An arginine in a loop of the target, an acyl carrier protein from Acidobacteriota, sits at the centre of this site, with both chains of the antibody Fv gathered around it.

Target sequence: METCVADDLTQDVIAVIAREQRLPADSISPDATFEELKIDSLDGVNIVFALEEKYNLTIPDEVAREMKSVRQVVDALRKQLSTPSPSPSPASA

Starting design: VH: EVKLLESGGGLVQPGGSLKLSCAASGFTISKNWMNWVRQAPGKGLEWIGEIRAYSGTINYTPSLKDKFIISRDNAKNTLYLQMIKVRSEDTALYYCVRENHEDQSIDSWGQGTLVTVSA VL: QAVVTQESALTTSPGETVTLTCRSSTGEDLGRVVVNWVQEKPDHLFTGLIGGTNNRIPGVPARFSGSLIGDKAALTITGAQTEDEAIYFCALHYRKSIVFGGGTKLTVL

Predicted starting complex, target first:
């Protein structure tokens, strides 16, 4: 009877993916893979860009490349949001 | 208040070109999906295409792909539609439309700008 | 590419409940497609009513609701009013395109 209730970050990630892919948000499982959702590499880049803008952060390319499911996106964002962003002084503007 | 104001319509000869503008206020166009839609006299609505938030990915109705160029100027908060080699069938009211990502709605419409292609 | 079909015209009376429908020619499951409803009033005044298939856009009267019924999307006006006389378009939002229906002219006598 009990279903897994997604937390706020998971729901926010699902909403971003739903917008970017024009899917109903309730059709996206928290465990869905990008392959299951037919999200290709260009779509993935656009989703990452949307998440960076929403949360005002920078996701390193290596982290973005490992994002192949809703759960992986949420896990990566949870780490980024719970730790300070890398300082921009040595490497970025 | 969200406002969309189209301009640049007018009379144009077949084979000519025309660039329409949509000035947006009350929100940031680069953070929203923006759409162009037209309505020919006595006809229904036809989606022309979109420019998506952030990345600026552009998509068109396939049959209209070679007739239009969508662009935006984020500094001016303005959306554009370039019309190429217009034909009489392109006579229509052209609308700028915002797509709200939070509820997946086409929620804000401009008043339209009229393009008339003289025969 | 899909053709989106709506009733061409419907007539109702003030206080009655009327349901407008919208379907795709390809018959795909509309539970996997986002549906919008838009109202056109004179002179070419367009107002969004329903987004996300069943979410009333803020400011839209509560008598308007969106749903899925069988293989169709539906706009229901519960207790129609004379000012609801208008043309109603549905829009099916596909991954990289939007397709509008032909519109339903609703007459409220």
């Amino acid at each position: 009877m009990e279903t897994c209730v997604a937390d706020d970050l998971t729901q926010d990630v699902i909403a971003v993916i739903a917008r970017e892919q024009r899917l109903p948000a309730d059709s996206i499982s928290p465990d869905a893979t990008f392959e299951e959702l037919k999200i290709d590499s260009l779509d993935g880049v656009n989703i990452v860009f949307a998440l960076e803008e929403k949360y005002n952060l920078t996701i390193p390319d290596e982290v973005a490349r490992e994002m192949k499911s809703v759960r992986q996106v949420v896990d990566a964002l949870r780490k980024q949001l719970s730790t300070p962003s890398p300082s921009p002084s040595p490497a970025s503007a | 208040e969200v406002k969309l104001l189209e301009s640049g319509g007018g009379l144009v000869q077949p084979g000519g070109s025309l660039k329409l503008s949509c000035a947006a206020s009350g929100f940031t166009i680069s953070k929203n999906w923006m759409n162009w839609v037209r309505q020919a006299p006595g006809k229904g609505l036809e989606w022309i295409g979109e420019i998506r938030a952030y990345s600026g990915t552009i998509n068109y109705t396939p049959s209209l792909k070679d007739k239009f160029i969508i662009s935006r100027d984020n500094a001016k908060n303005t959306l554009y539609l370039q019309m190429i080699k217009v034909r009489s069938e392109d006579t229509a009211l052209y609308y700028c439309v915002r797509e709200n990502h939070e509820d997946q709605s086409i929620d804000s419409w401009g008043q339209g700008t009229l393009v008339t292609v003289s025969a | 590419q899909a053709v989106v079909t709506q009733e061409s015209a419907l007539t109702t009376s003030p206080g009655e409940t009327v349901t407008l429908t919208c379907r795709s020619s390809t018959g795909e499951d509309l539970g996997r497609v986002v549906v919008n409803w838009v109202q056109e009033k004179p002179d070419h005044l367009f107002t969004g009513l329903i987004g996300g298939t069943n979410n009333r856009i803020p400011g839209v009267p509560a008598r308007f609701s969106g749903s899925l019924i069988g293989d169709k999307a539906a706009l229901t006006i519960t207790g129609a009013q004379t000012e609801d006389e208008a043309i109603y378009f549905c829009a099916l939002h596909y991954r990289k395109s939007i397709v509008f229906g032909g519109g339903t002219k609703l007459t409220v006598l």

All structures and outcomes here are computed predictions, not laboratory measurements. Numbering is sequential along each chain. Binder residues are marked VH or VL, and unmarked ones belong to the target.

That arginine is R22. It initially forms salt bridges with VH E50 and VH E99, rests against VH W33 and VL I98, and lies near the positive VH R52. Each step mutates the working design, meaning the best one so far.

The first step, VH Y54→G with VL H93→L, is predicted to be highly beneficial for binding. In CDR-L3, the histidine only grazes R22, whereas leucine packs against it, plausibly suiting the arginine's hydrocarbon stem. In CDR-H2, glycine gives up the tyrosine's contact with F49, A50 and E53. Elsewhere, VL K96 gains a salt bridge to D40, and VH E102 replaces VH H101 against R19. Either mutation could be responsible, and both are carried forward.

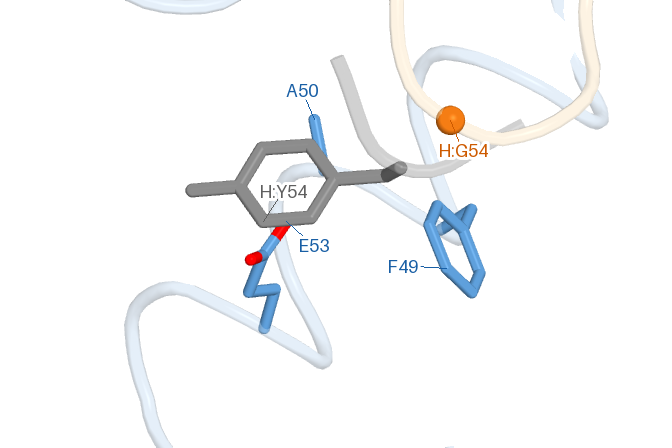
VH Y54→G beside target F49, A50 and E53, with the old side chain gray, the new residue orange and the target blue. Dashes in these pictures mark polar contacts in a single prediction; the text counts only contacts that most of the models share.

With VL G31→D and VL Y94→R installed, the binder is expected to be inferior. VL position 31, in CDR-L1, stays at the fringe near P24 and S27. The tyrosine's packing against L23 gives way to a backbone hydrogen bond to R22, and VL S97 gains one too. These may not repay the lost hydrophobic contact, and the pair is dropped.

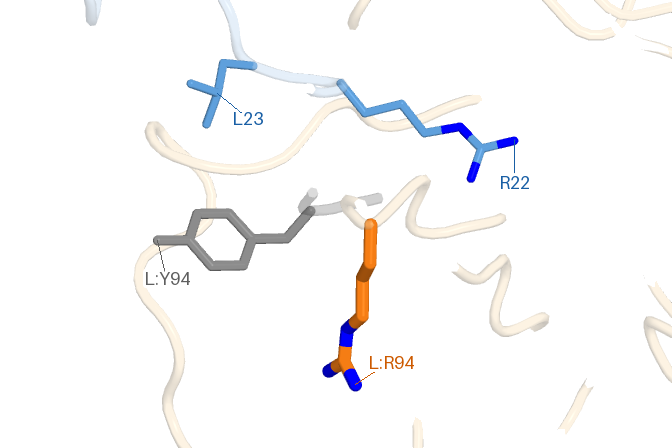
VL Y94→R with target R22 and L23.

Relative to the working design, VH S55→L with VL R95→P raises predicted affinity. The leucine trades serine's hydrogen bond to N46 for packing against N46 and F49, a helical patch that should suit a nonpolar side chain. Proline simply rests on Q21, giving up the arginine's hydrogen bonds to Q21, R22, L37 and K38. That polar network appears dispensable in this combination, and both mutations stay.

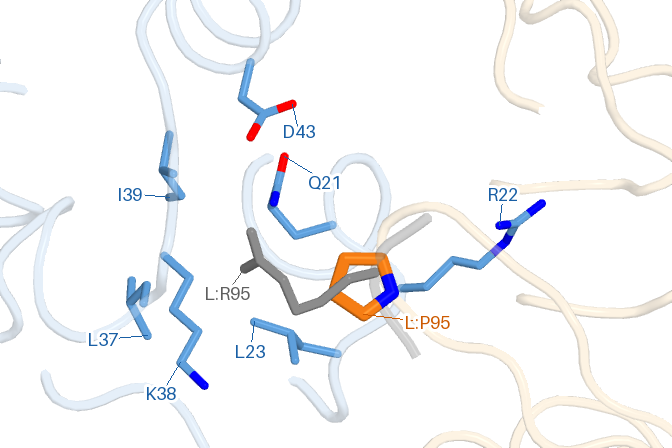
VL R95→P with nearby target residues, including Q21, R22, L37 and K38.

For VH T57→D with VL G31→L, the prediction is impaired binding. Aspartate keeps the threonine's hydrogen bond from CDR-H2 to N46, and leucine only brushes P24 and S27. The contacts offer no clear explanation, and neither mutation is kept.

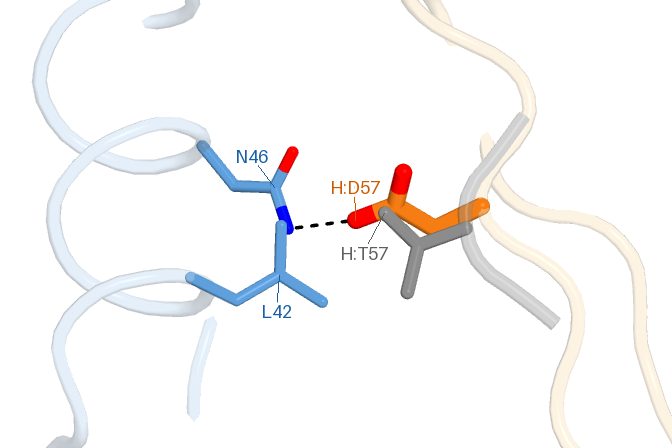
VH T57→D with target L42 and N46.

As far as modelled binding goes, VH R52→N with VL I98→L is severely detrimental. Beforehand, VH R52 hydrogen-bonds to the E20 backbone and VL I98 lies against R22. The mutant cannot be placed reliably on the target, so its contacts are unknown. Removing a positive charge near R22 sounds sensible, but that backbone bond or the isoleucine's shape may matter more. The working design stands.

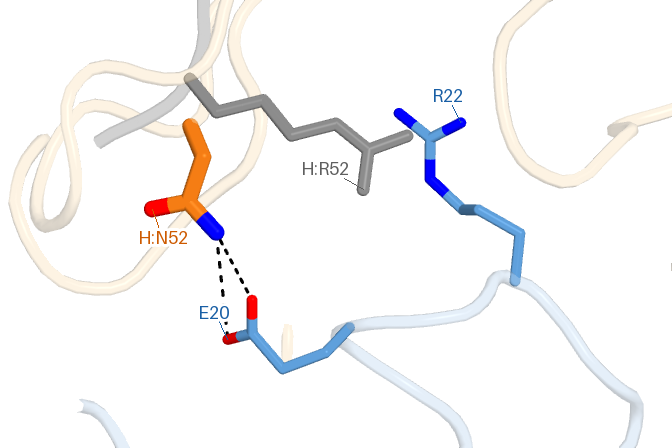
VH R52→N with target E20 and R22.

With VH T57→H and VL L93→W, the binder is predicted to be far inferior. Histidine retains the N46 hydrogen bond and adds contact with L42, while tryptophan still meets R22. However, VH L55 loses N46 and VL P95 loses Q21, suggesting that the added bulk displaces neighbours. Both are discarded.

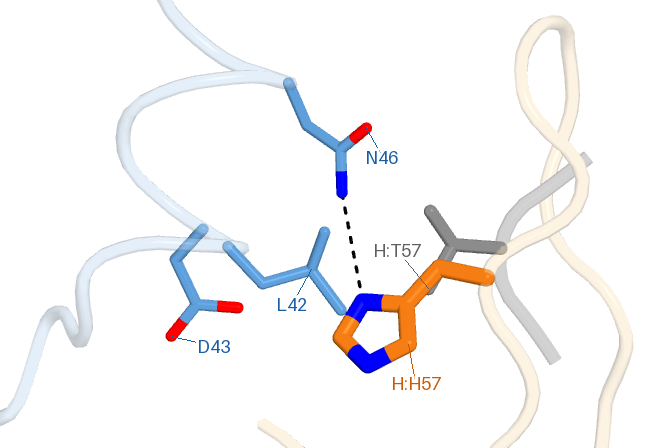
VH T57→H with target L42, D43 and N46.

Against the working design, VL R32→F with VL L93→I lowers computed affinity. Phenylalanine settles on S27, which the CDR-L1 arginine only skims, and isoleucine keeps contact with R22. VL P95 again loses Q21, perhaps because CDR-L3 is sensitive to side-chain shape at VL position 93. The pair is set aside.

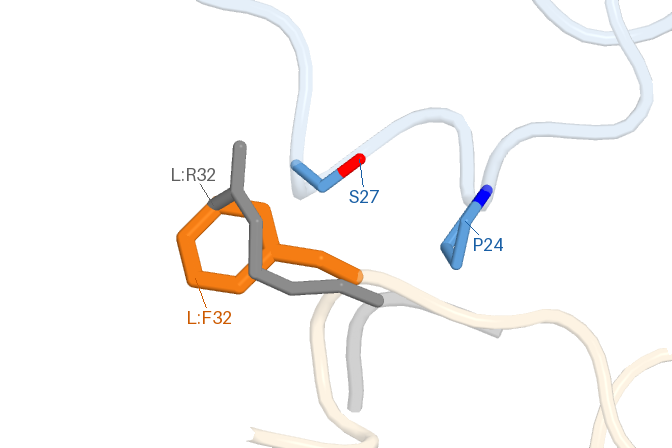
VL R32→F with target P24 and S27.

The forecast for VL Y94→M with VL I98→A is weaker binding. Methionine preserves the backbone hydrogen bond that the tyrosine now makes to R22. Alanine hardly reaches R22, so lost isoleucine packing is a plausible cause, even though VL V34 picks up contact with that arginine. Neither is retained.

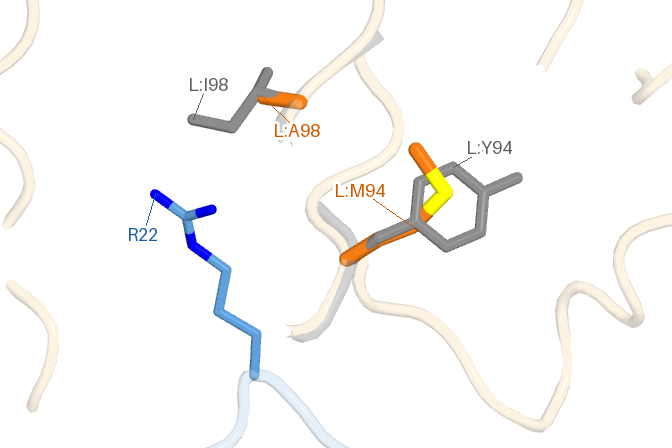
VL Y94→M and VL I98→A with target R22.

In terms of predicted binding, VH A53→D with VL G31→S is beneficial. The alanine has no lasting target contact, while aspartate lands near E20, another negative charge. Serine, like glycine, only skirts P24, D26 and S27, and VH L55 loses its packing against N46. These contacts do not explain the gain, but both mutations join the working design.

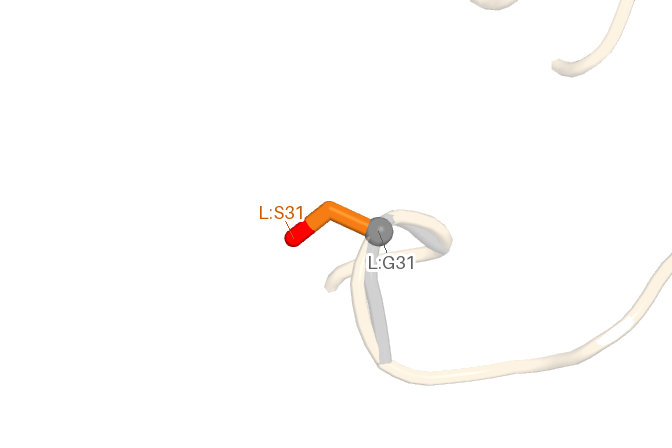
VL G31→S, with no target residue close enough to be drawn.

Carrying VH N35→S and VH T57→V, the binder is expected to be poorer. In CDR-H1, serine loses the asparagine's faint contact with R22. Valine resembles threonine in shape but lacks its hydroxyl, and the hydrogen bond to N46 disappears. Either loss could contribute, and the pair is dropped.

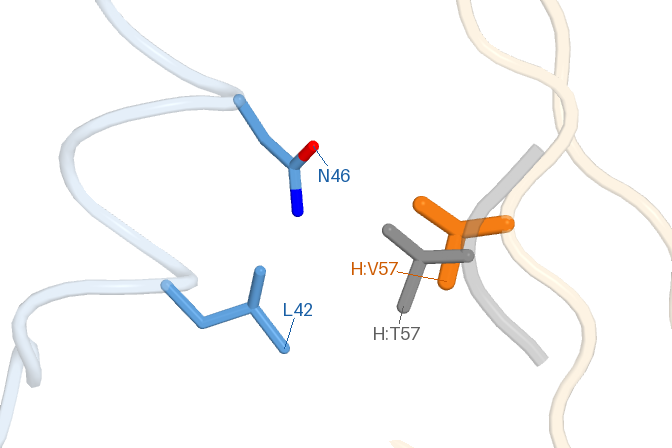
VH T57→V with target L42 and N46.

VH H101→L with VL R32→G keeps predicted affinity about level with the working design. Old and new residues alike are peripheral, near R19 on the VH side and L23, P24 and S27 on the VL side, which may explain the tolerance. VH E102 stops packing against R19 without evident net cost. The working design is unchanged.

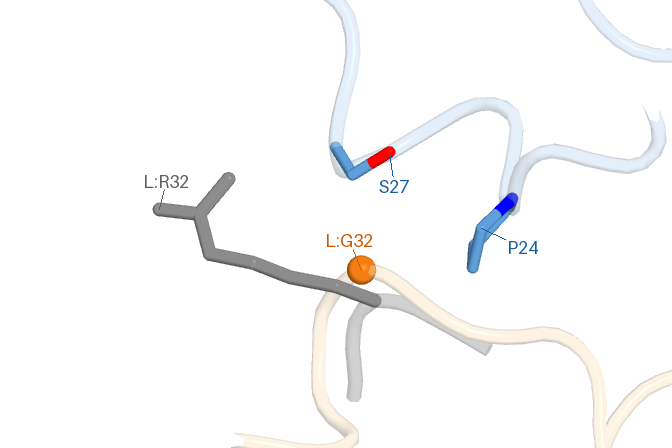
VL R32→G with target P24 and S27.

For VH L55→Y with VL S97→G, the computed result is impaired binding. Tyrosine lies against F49 as leucine does, and VL position 97 stays marginal to R22. The contacts leave the decline unexplained, though glycine might loosen CDR-L3. Neither mutation is kept.

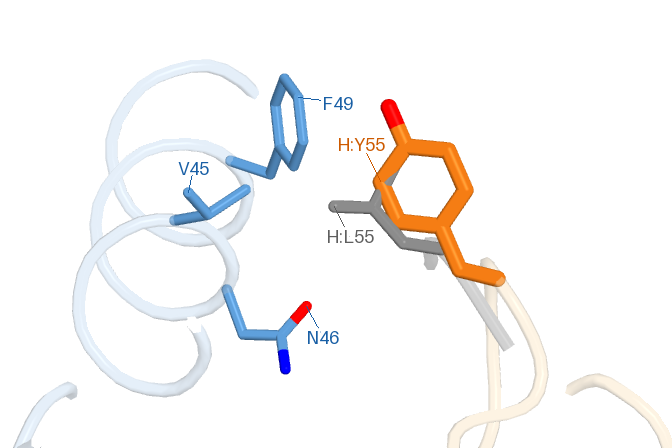
VH L55→Y with target V45, N46 and F49.

As for VH W33→F with VL K96→R, the predicted effect on binding is detrimental. Arginine preserves the lysine's salt bridges to D40 and D43. The smaller ring in CDR-H1, however, only grazes E20 and R22, where tryptophan packs, and VH E102 loses its packing against R19. Reduced surface contact seems the likelier cause, and both are discarded.

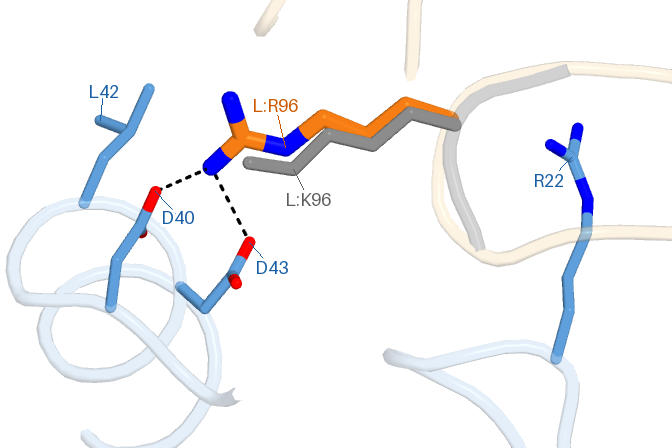
VL K96→R with target R22, D40, L42 and D43.

With VH T57→S and VL V34→W in place, the binder is predicted to be much worse. Serine still hydrogen-bonds to N46, and tryptophan adds R22 to the valine's contacts with L23 and P24. Yet VH Q104 loses its hydrogen bonds to the A18 and L23 backbones, and VL P95 loses Q21. The large ring may wedge the target loop out of position. The working design stands.

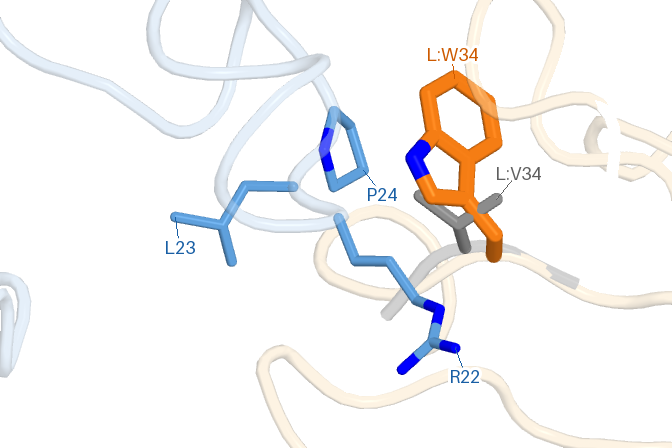
VL V34→W with target R22, L23 and P24.

Compared with the working design, VH L55→R with VH E99→S sharply lowers modelled affinity. The new arginine still lies against F49, but serine in CDR-H3 forfeits the salt bridge to R22. VH W33 and VH D53 also lose contact with E20, and VH T57 loses its bond to N46. Weaker anchoring of R22 may unsettle the wider interface, though this step does not isolate that effect. Both are dropped.

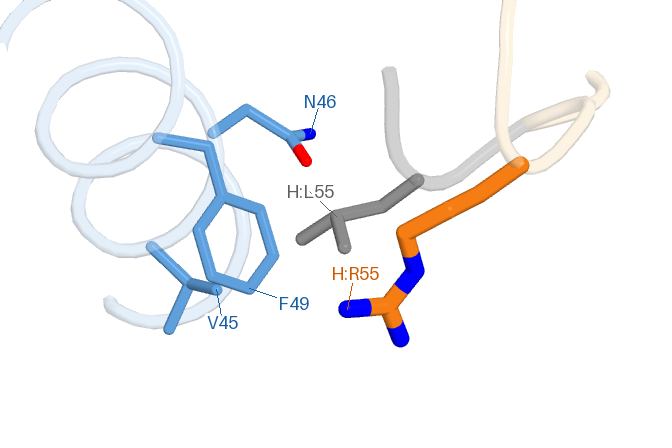
VH L55→R with target V45, N46 and F49.

The best design overall carries VH Y54→G, VH S55→L, VH A53→D, VL H93→L, VL R95→P and VL G31→S. It is predicted to bind far better than the start, with a confidently modelled interface.

Final design: VH: EVKLLESGGGLVQPGGSLKLSCAASGFTISKNWMNWVRQAPGKGLEWIGEIRDGLGTINYTPSLKDKFIISRDNAKNTLYLQMIKVRSEDTALYYCVRENHEDQSIDSWGQGTLVTVSA VL: QAVVTQESALTTSPGETVTLTCRSSTGEDLSRVVVNWVQEKPDHLFTGLIGGTNNRIPGVPARFSGSLIGDKAALTITGAQTEDEAIYFCALLYPKSIVFGGGTKLTVL

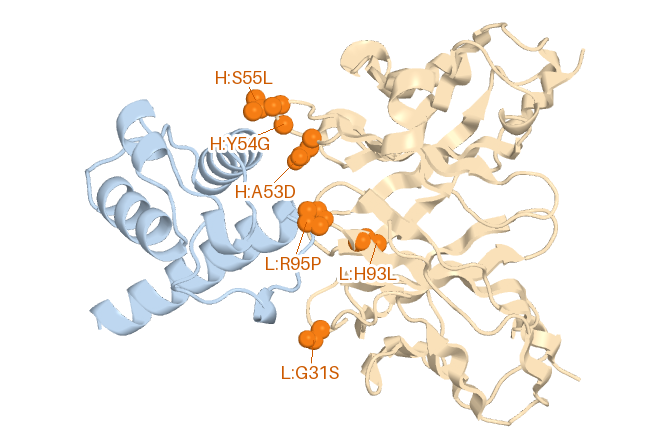
The final complex, with the target pale blue, the binder pale orange and side chains that differ from the start as orange spheres.

Because the mutations come in pairs, preferences at single positions are inferences. The predictions chiefly favor a fitted pocket for R22: acidic side chains at VH E50 and VH E99, a broad aromatic ring at VH W33, and aliphatic walls at VL L93 and VL I98. Around it, they favor VH R52 and VH Q104 hydrogen-bonding to the target backbone, with compact VL V34 against L23 and P24, and VL P95 against Q21.

Farther out, the favored design pairs VH E102 with R19 and positive VL K96 with D40 and D43, puts nonpolar VH L55 on F49, and offers N46 the hydroxyl of VH T57. Every replacement tried for that threonine belongs to a losing pair, even when the hydrogen bond survives. The predictions argue against trimming the side chains around R22, removing its acidic partners, or crowding VL positions 34 and 93 with tryptophan, where local contact persists while contacts elsewhere are lost.